The starting design is a 69-residue, three-helix minibinder, modelled against a DUF1850 domain-containing protein from a Lachnospiraceae bacterium.

Target sequence: MKKINTMIVLILLILVGARYYSVNTHYPSPKVKTYTKGETLELGNYRFTLKKWEWHNGEIYHELMPGYVWLIENGKSYPSEKERVGIATVTIEKQKDDDTFLDLTNITFESKAWGNQWDHEFFMGINQDLEGLRLEMKAGESRDILFPIATGEIQFPQKEWDMIDQRDFYIVIDYYPVKYQLLCE

Starting design sequence: SRLKKMIEEVAESLKEEFKKTDLKDPSKWGRIPQLAFMLMNLLLLNPDEEFNQKIFDEVMEEYEKQMAR

Co-folded model of the target and the binder:
Amino acid sequence: MKKINTMIVLILLILVGARYYSVNTHYPSPKVKTYTKGETLELGNYRFTLKKWEWHNGEIYHELMPGYVWLIENGKSYPSEKERVGIATVTIEKQKDDDTFLDLTNITFESKAWGNQWDHEFFMGINQDLEGLRLEMKAGESRDILFPIATGEIQFPQKEWDMIDQRDFYIVIDYYPVKYQLLCE
Amino acid sequence: SRLKKMIEEVAESLKEEFKKTDLKDPSKWGRIPQLAFMLMNLLLLNPDEEFNQKIFDEVMEEYEKQMAR
């Protein structure tokens, strides 16, 4: 069973990589609309506003998830000074009742050519009151959801990493037909 | 557990995408790769191997059903 799960993970990672390559080489980028702090993005019956952006080194992992056992038991962690963790607090408001749910699985981060999903393990740790990833919301309901992104020196050319603390990151809310993103600031 | 609920939700979203997608044309996969990646990361966090295998089998069953169409 454990060997089968490992093979499954490897196969899916290959498929994700092959799909990503095919899409990026055969399709033009969508039109991009960027919203800054205090501006509200409206998509369907949902409103998205960046409330807060935090930028930390890897120590924040230990501060917000004390007693996280696998980091300690592995005996090896990436040096905290070579790691950066962004945390975007997004206020999400439902405007009108409908039969839709808020689907957090569509949300990602991008910075120039770099892109990644929010950190799934950290997300669960800092959103302890969140019941799931497909959320039913009532008209007028508002939620603050924290989207963490972990990045590290190995992910960037050294010249870009030397400027990492001045680099712009975007939280992407939707991709098609228009890419809607919030500037993390 | 919240983790198992999140795994189930991602797996359901992935199966929904399989049903509405021409899987024989990779250019039409949309967000399927992102959902697959998310599901695998969540499964790696869950120690319940029986649950994980059940989820994987259900997702693969739906994939194979749609590919046979």
């Amino acid at each position: 069973m454990k060997k089968i799960n490992t093979m499954i993970v490897l196969i899916l990672l290959i498929l994700v990589g092959a799909r990503y390559y095919s899409v990026n080489t055969h399709y033009p980028s969508p039109k991009v609309k960027t919203y800054t702090k205090g501006e509200t993005l409206e998509l369907g019956n949902y409103r998205f506003t960046l409330k807060k952006w935090e930028w930390h080194n890897g120590e924040i992992y230990h501060e917000l998830m004390p007693g996280y056992v696998w980091l300690i038991e592995n005996g090896k962690s990436y040096p905290s000074e070579k790691e950066r963790v962004g945390i975007a607090t997004v206020t999400i408001e439902k405007q009108k009742d409908d039969d839709t749910f808020l689907d957090l699985t569509n949300i990602t981060f991008e910075s120039k050519a770099w892109g990644n999903q929010w950190d799934h393990e950290f997300f669960m740790g800092i959103n302890q009151d969140l019941e799931g990833l497909r959320l039913e919301m009532k008209a007028g309901e508002s939620r603050d959801i924290l989207f963490p992104i972990a990045t590290g020196e190995i992910q960037f050319p050294q010249k870009e990493w030397d400027m990492i603390d001045q680099r712009d990151f975007y939280i992407v809310i939707d991709y098609y037909p228009v890419k809607y993103q919030l500037l993390c600031e | 557990s919240r983790l198992k609920k999140m795994i189930e939700e991602v797996a359901e979203s992935l199966k929904e995408e399989f049903k509405k997608t021409d899987l024989k044309d990779p250019s039409k996969w949309g967000r399927i790769p992102q959902l697959a990646f998310m599901l695998m990361n969540l499964l790696l966090l869950n120690p319940d191997e029986e649950f994980n295998q059940k989820i994987f089998d259900e997702v693969m069953e739906e994939y194979e059903k749609q590919m046979a169409r």

Helix 1 of the binder lies along the target's 123–134 stretch. R2 reaches the backbone of M124, N127 and L130, L3 and M6 pack on M124, E9 bonds to the backbone of L133 and R134, and E16 forms a salt bridge with the target's R134. The loop before helix 2 carries R31, which pairs with the target's D103, and helix 2 covers T105, Q117, W118 and H120 through residues such as Q34 and M38. Helix 3 adds little beyond F56 on the target's I8. Nobody has measured binding here: both the structures and the outcomes come from a prediction model. Each design below is built on the running best and compared with it.

The first design is R2Q/L3T/F56Y, and engagement of the target is predicted to wane. At the start of helix 1, Q2 keeps side-chain bonds to the backbone of N127 and L130 but loses the one to M124, while T3 has only slight contact with M124, where L3 packed. Y56 moves from the target's I8 to T6, and the whole pose shifts. The smaller, more polar T3 probably suits M124 less well, though the three changes cannot be separated. The starting design remains the running best.

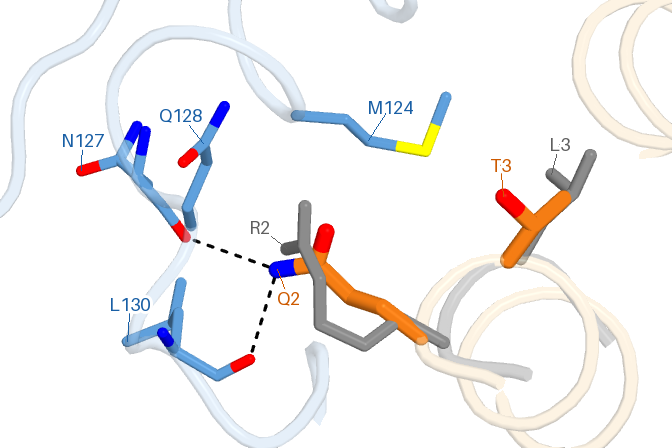
R2Q and L3T beside target residues M124, N127, Q128 and L130, with the old side chains in gray, the new ones in orange and the target's residues in blue. The close-ups each come from a single predicted structure, whose polar contacts are dashed; the description keeps to bonds found in a majority of the models.

Next comes E16R/F56I. Against the running best, it is predicted to be a poorer binder. E16, on helix 1, loses its salt bridge with the target's R134, and R16 finds no lasting contact in its place. I56, on helix 3, packs on T6 instead of I8. Putting a positive charge near R134 likely costs the design, but F56I and a shifted pose may contribute. The running best is unchanged.

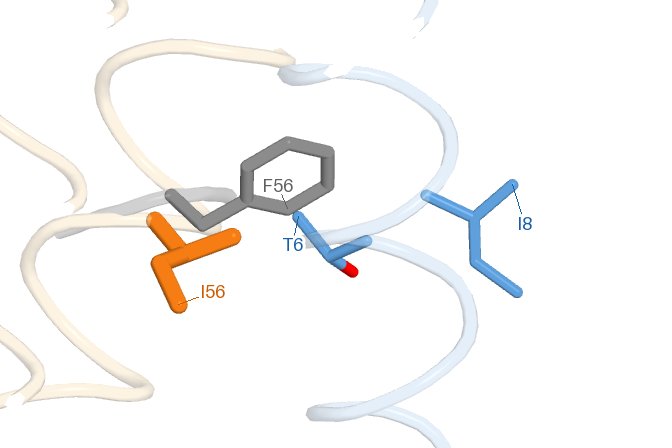
F56I beside target residues T6 and I8.

With R2K/S27K, the interface with the target is predicted to become weaker. K2 still bonds to the backbone of L130 and now to that of Q128, but gives up M124 and N127. In the loop, K27 still packs on the target's Y27, now bonding through its own backbone rather than its side chain. Lysine keeps arginine's charge but has fewer hydrogen-bonding groups, which may explain the thinner network at position 2. The starting design is kept.

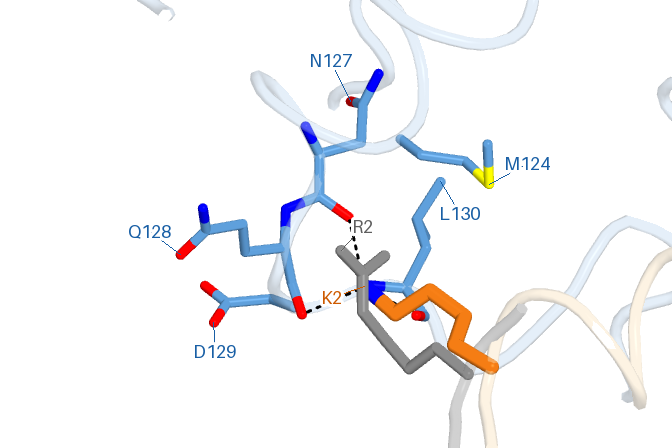
R2K beside target residues M124, N127, Q128, D129 and L130.

The next design is R31M/L35A/F56M, and its interaction with the target is predicted to be strongly disfavoured. R31 had a salt bridge with D103 and a hydrogen bond to T105; M31 packs on N106 and Y175 instead. A35 has little left of L35's packing on T105, and M56 makes only faint contact with M7. An uncharged methionine cannot replace the salt bridge, a likely part of the loss, though the share of each change is unknown. The running best stays as it was.

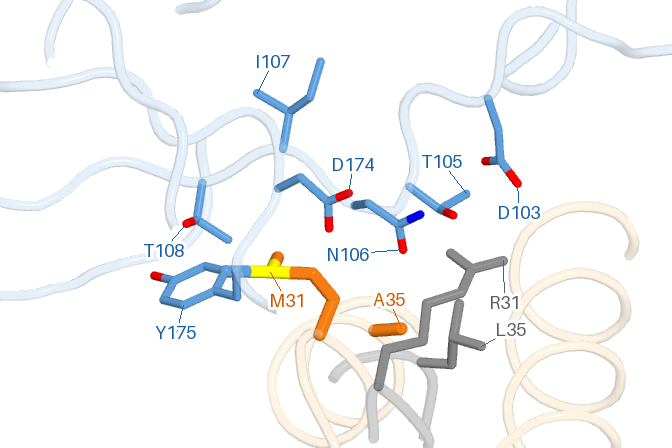
R31M and L35A beside target residues D103, T105, N106, I107, T108, D174 and Y175.

For R2E/P33D/L42I, the predicted change in binding is a large decrease. Before the changes, R2 bonds to the target's backbone, P33 packs on R19 and L42 packs on H120. Afterwards the model offers no placement that can be trusted, so there are no new contacts to read. E2 would bring a negative charge close to the target's E131, a plausible source of repulsion, but nothing isolates it. The starting design carries on.

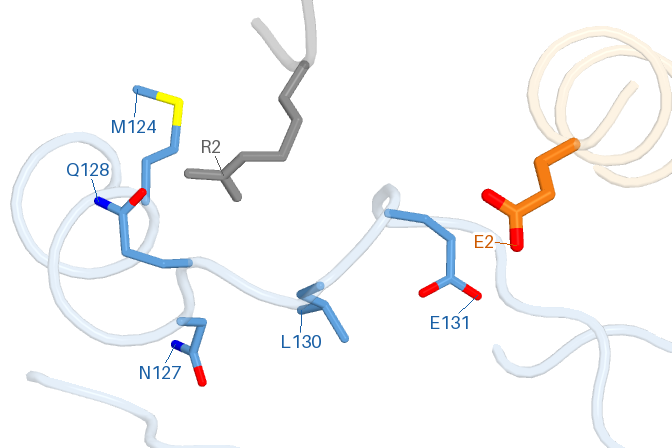
R2E, laid onto the earlier design's pose, beside target residues M124, N127, Q128, L130 and E131.

Then comes L3F/K5Y/K28T. As a result, affinity toward the target is predicted to be lost, by a wide margin. L3 had packed on M124, K5 had only grazed E131, and K28 had no lasting contact. Again the model settles on no reliable pose, so the contacts cannot explain the result. Two added aromatic rings on helix 1 may be too bulky for this surface. The running best does not move.

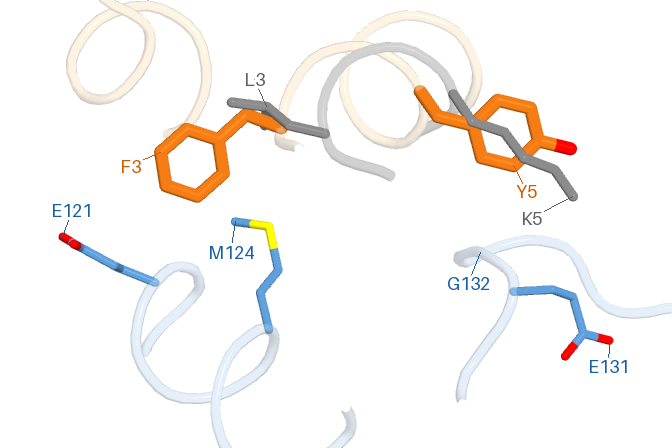
L3F and K5Y beside target residues E121, M124, E131 and G132.

In S13N/S27Y/F37W, engagement of the target is predicted to intensify. On helix 1, N13 keeps the hydrogen bond to R134 and adds D103 and T105. Y27, in the loop, gives up S27's hydrogen bond to the target's Y27 and hardly touches it. On helix 2, W37 packs on Q117 alone, where F37 also met L13 and V16. Asparagine's longer polar side chain may account for the extra bonds, but the gain belongs to the three changes together. This design becomes the running best.

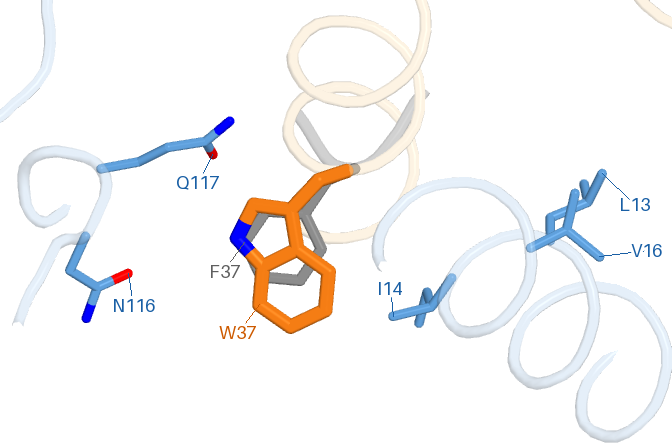
F37W beside target residues L13, I14, V16, N116 and Q117.

Building on that, R2M/K28R/L35P is predicted to leave a better binder than the running best. M2 trades R2's hydrogen bonds for packing on F123, M124 and L130. R28 has no lasting contact, like K28 before it, and P35 only brushes Y175, where L35 brushed T105. Elsewhere, R31 gains a salt bridge with the target's D174, and N13 bonds to N106 while losing D103 and R134. Methionine's greasy side chain plausibly suits its hydrophobic neighbours, though the design changes in several places at once. It is the new running best.

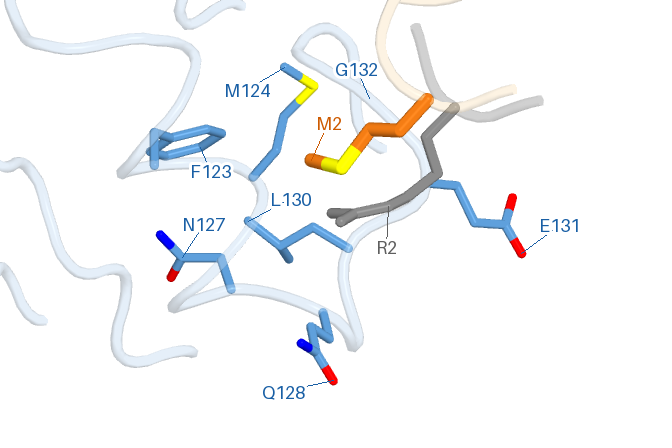
R2M beside target residues F123, M124, N127, Q128, L130, E131 and G132.

Under E12A/E16L, the interface with the target is predicted to become weaker. Both residues sit on helix 1 near the target's R134. Position 12 has only marginal contact with it before and after, whereas E16's salt bridge disappears and L16 finds nothing steady. Leucine has no charge to offer R134, the likeliest reason for the loss. The running best is retained.

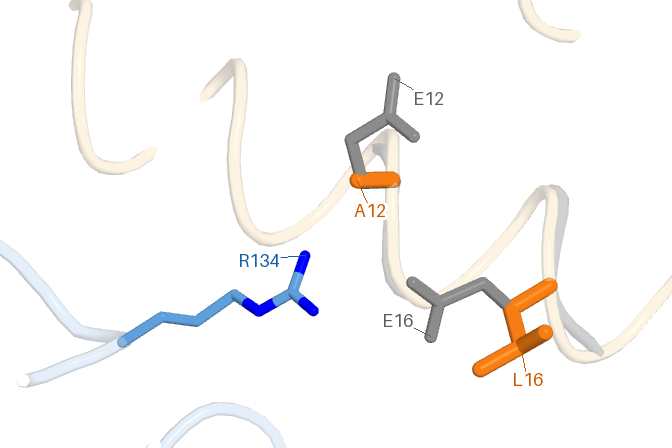
E12A and E16L beside target residue R134.

With Y27V/L45I, interaction with the target is predicted to be essentially unaffected. In the loop, V27 loses a backbone hydrogen bond to the target's Y27 but still packs on it and on H26, and adds S22. On helix 2, I45 packs on E121 just as L45 did. Similar packing at both positions fits the flat result. With no gain, neither change is carried forward.

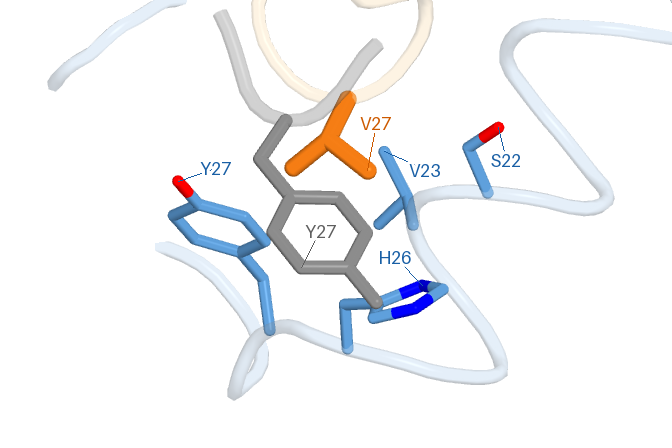
Y27V beside target residues S22, V23, H26 and Y27.

The next design is M2F/L3M/E49K, and the predicted change in binding is a decrease. F2 keeps all of M2's packing and adds G132, and M3 still packs on M124. On helix 3, E49 had packed on the target's K2, while K49 just grazes N5. Replacing an acid with a base near K2 may be unfavourable; the contacts at positions 2 and 3 do not explain the drop. The running best holds.

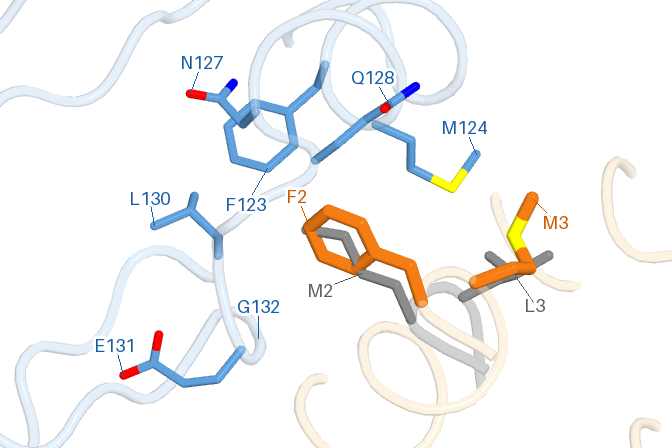
M2F and L3M beside target residues F123, M124, N127, Q128, L130, E131 and G132.

As a result of M6F/Y27W/I32W, affinity toward the target is predicted to be lost. F6, on helix 1, packs on F123 and G132 as well as M124 and L133. Around it, however, M2 loses F123 and V10 loses T105. W27 packs on Y21 instead of H26 and Y27, and W32 gives up a faint contact with Y175. The larger side chains may displace their neighbours. The running best is unchanged.

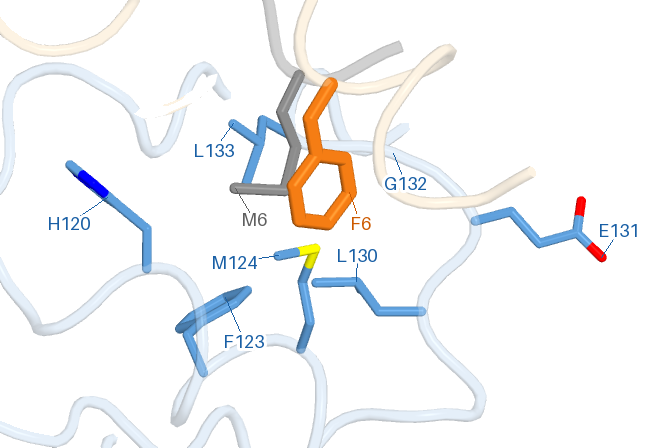
M6F beside target residues H120, F123, M124, L130, E131, G132 and L133.

In R31D/Q34E, engagement of the target is predicted to wane sharply. R31 has a salt bridge with D174, hydrogen bonds to N106 and Y176, and packing on Y176; D31 keeps no steady contact. Q34 packs on N106 and Y175 and bonds to Q117 and the backbone of I107, whereas E34 only skims the surface. An acid facing the target's D174 should be repelled, which probably hurts, though Q34E may matter too. The running best remains.

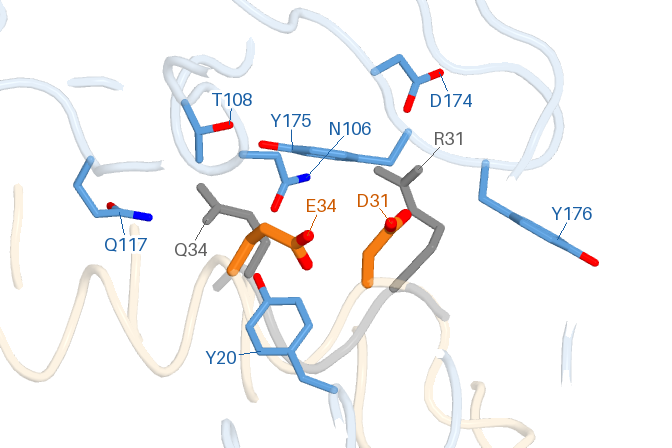
R31D and Q34E beside target residues Y20, N106, T108, Q117, D174, Y175 and Y176.

Against the running best, Q34F/P47V is predicted to be a far poorer binder. F34 packs on T105, N106, T108, Q117 and Y175, more residues than Q34 did, yet loses the hydrogen bonds to Q117 and the backbone of I107. Position 47 has no lasting contact either way. Phenylalanine's side chain cannot form those bonds, so the likely lesson is that added packing does not make up for them. The running best is kept.

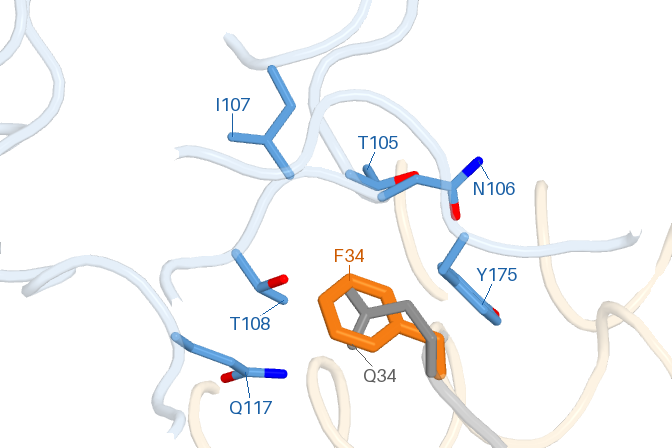
Q34F beside target residues T105, N106, I107, T108, Q117 and Y175.

With R28K/G30K, the interface with the target is predicted to become stronger. Position 28 stays without lasting contact. At position 30, in the loop, glycine barely met Y175 and Y176, while K30 packs on Y176. Nearby, R31 now packs on Y175 too. A long side chain where there was none offers a simple reason for the gain. This design becomes the running best.

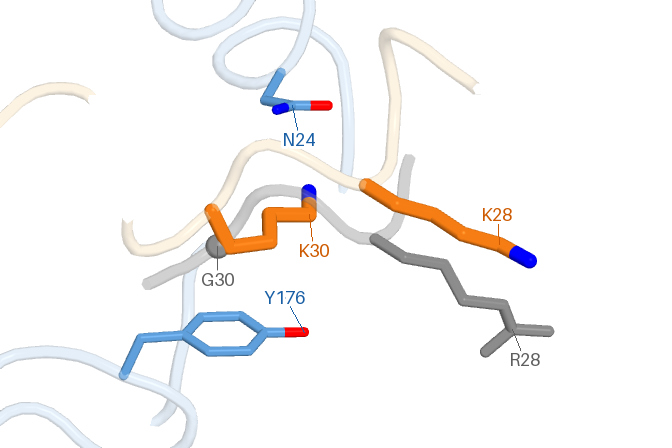
R28K and G30K beside target residues N24 and Y176.

That last design is the overall best, predicted to bind far better than the starting design, with a confidently modelled interface.

Final design sequence: SMLKKMIEEVAENLKEEFKKTDLKDPYKWKRIPQPAWMLMNLLLLNPDEEFNQKIFDEVMEEYEKQMAR

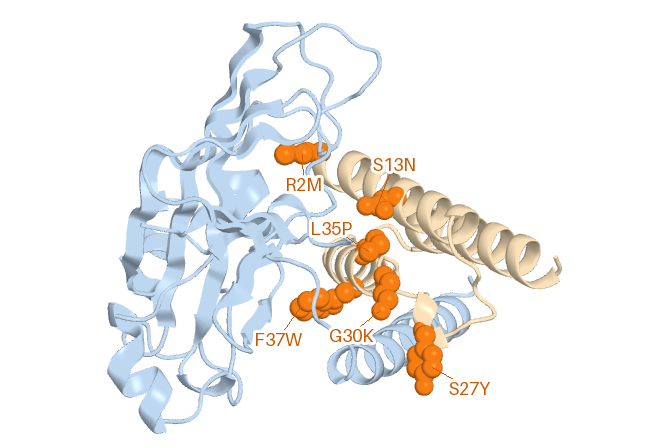
The whole final complex, with the target in pale blue, the binder in pale orange and the side chains that differ from the start as orange spheres.

The predictions favor a binder whose helix 1 begins with flexible, greasy side chains. Methionine at position 2 sits against F123, M124 and L130, and glutamine, lysine, glutamate and phenylalanine there all belong to weaker designs. Leucine at 3 and methionine at 6 look best left alone, although every alternative came with other changes. Further along, position 16 wants an acid for the target's R134, since both arginine and leucine lose that salt bridge. Asparagine at 13 supplies hydrogen bonds to T105 and N106.

In the loop, position 31 calls for arginine, which pairs with D174 and lies against Y175 and Y176; methionine and aspartate both accompany large predicted losses. Lysine at 30 adds contact with Y176. On helix 2, position 34 wants glutamine, an uncharged side chain that can both pack and hydrogen-bond, and tryptophan at 37 covers N116 and Q117 in the final design. What to avoid is an acid facing D174, a lost partner for R134, and extra aromatic bulk on helix 1, where more contacts do not bring stronger predicted binding. Most changes were tested in company, so these preferences are better supported as patterns than as the effects of single residues.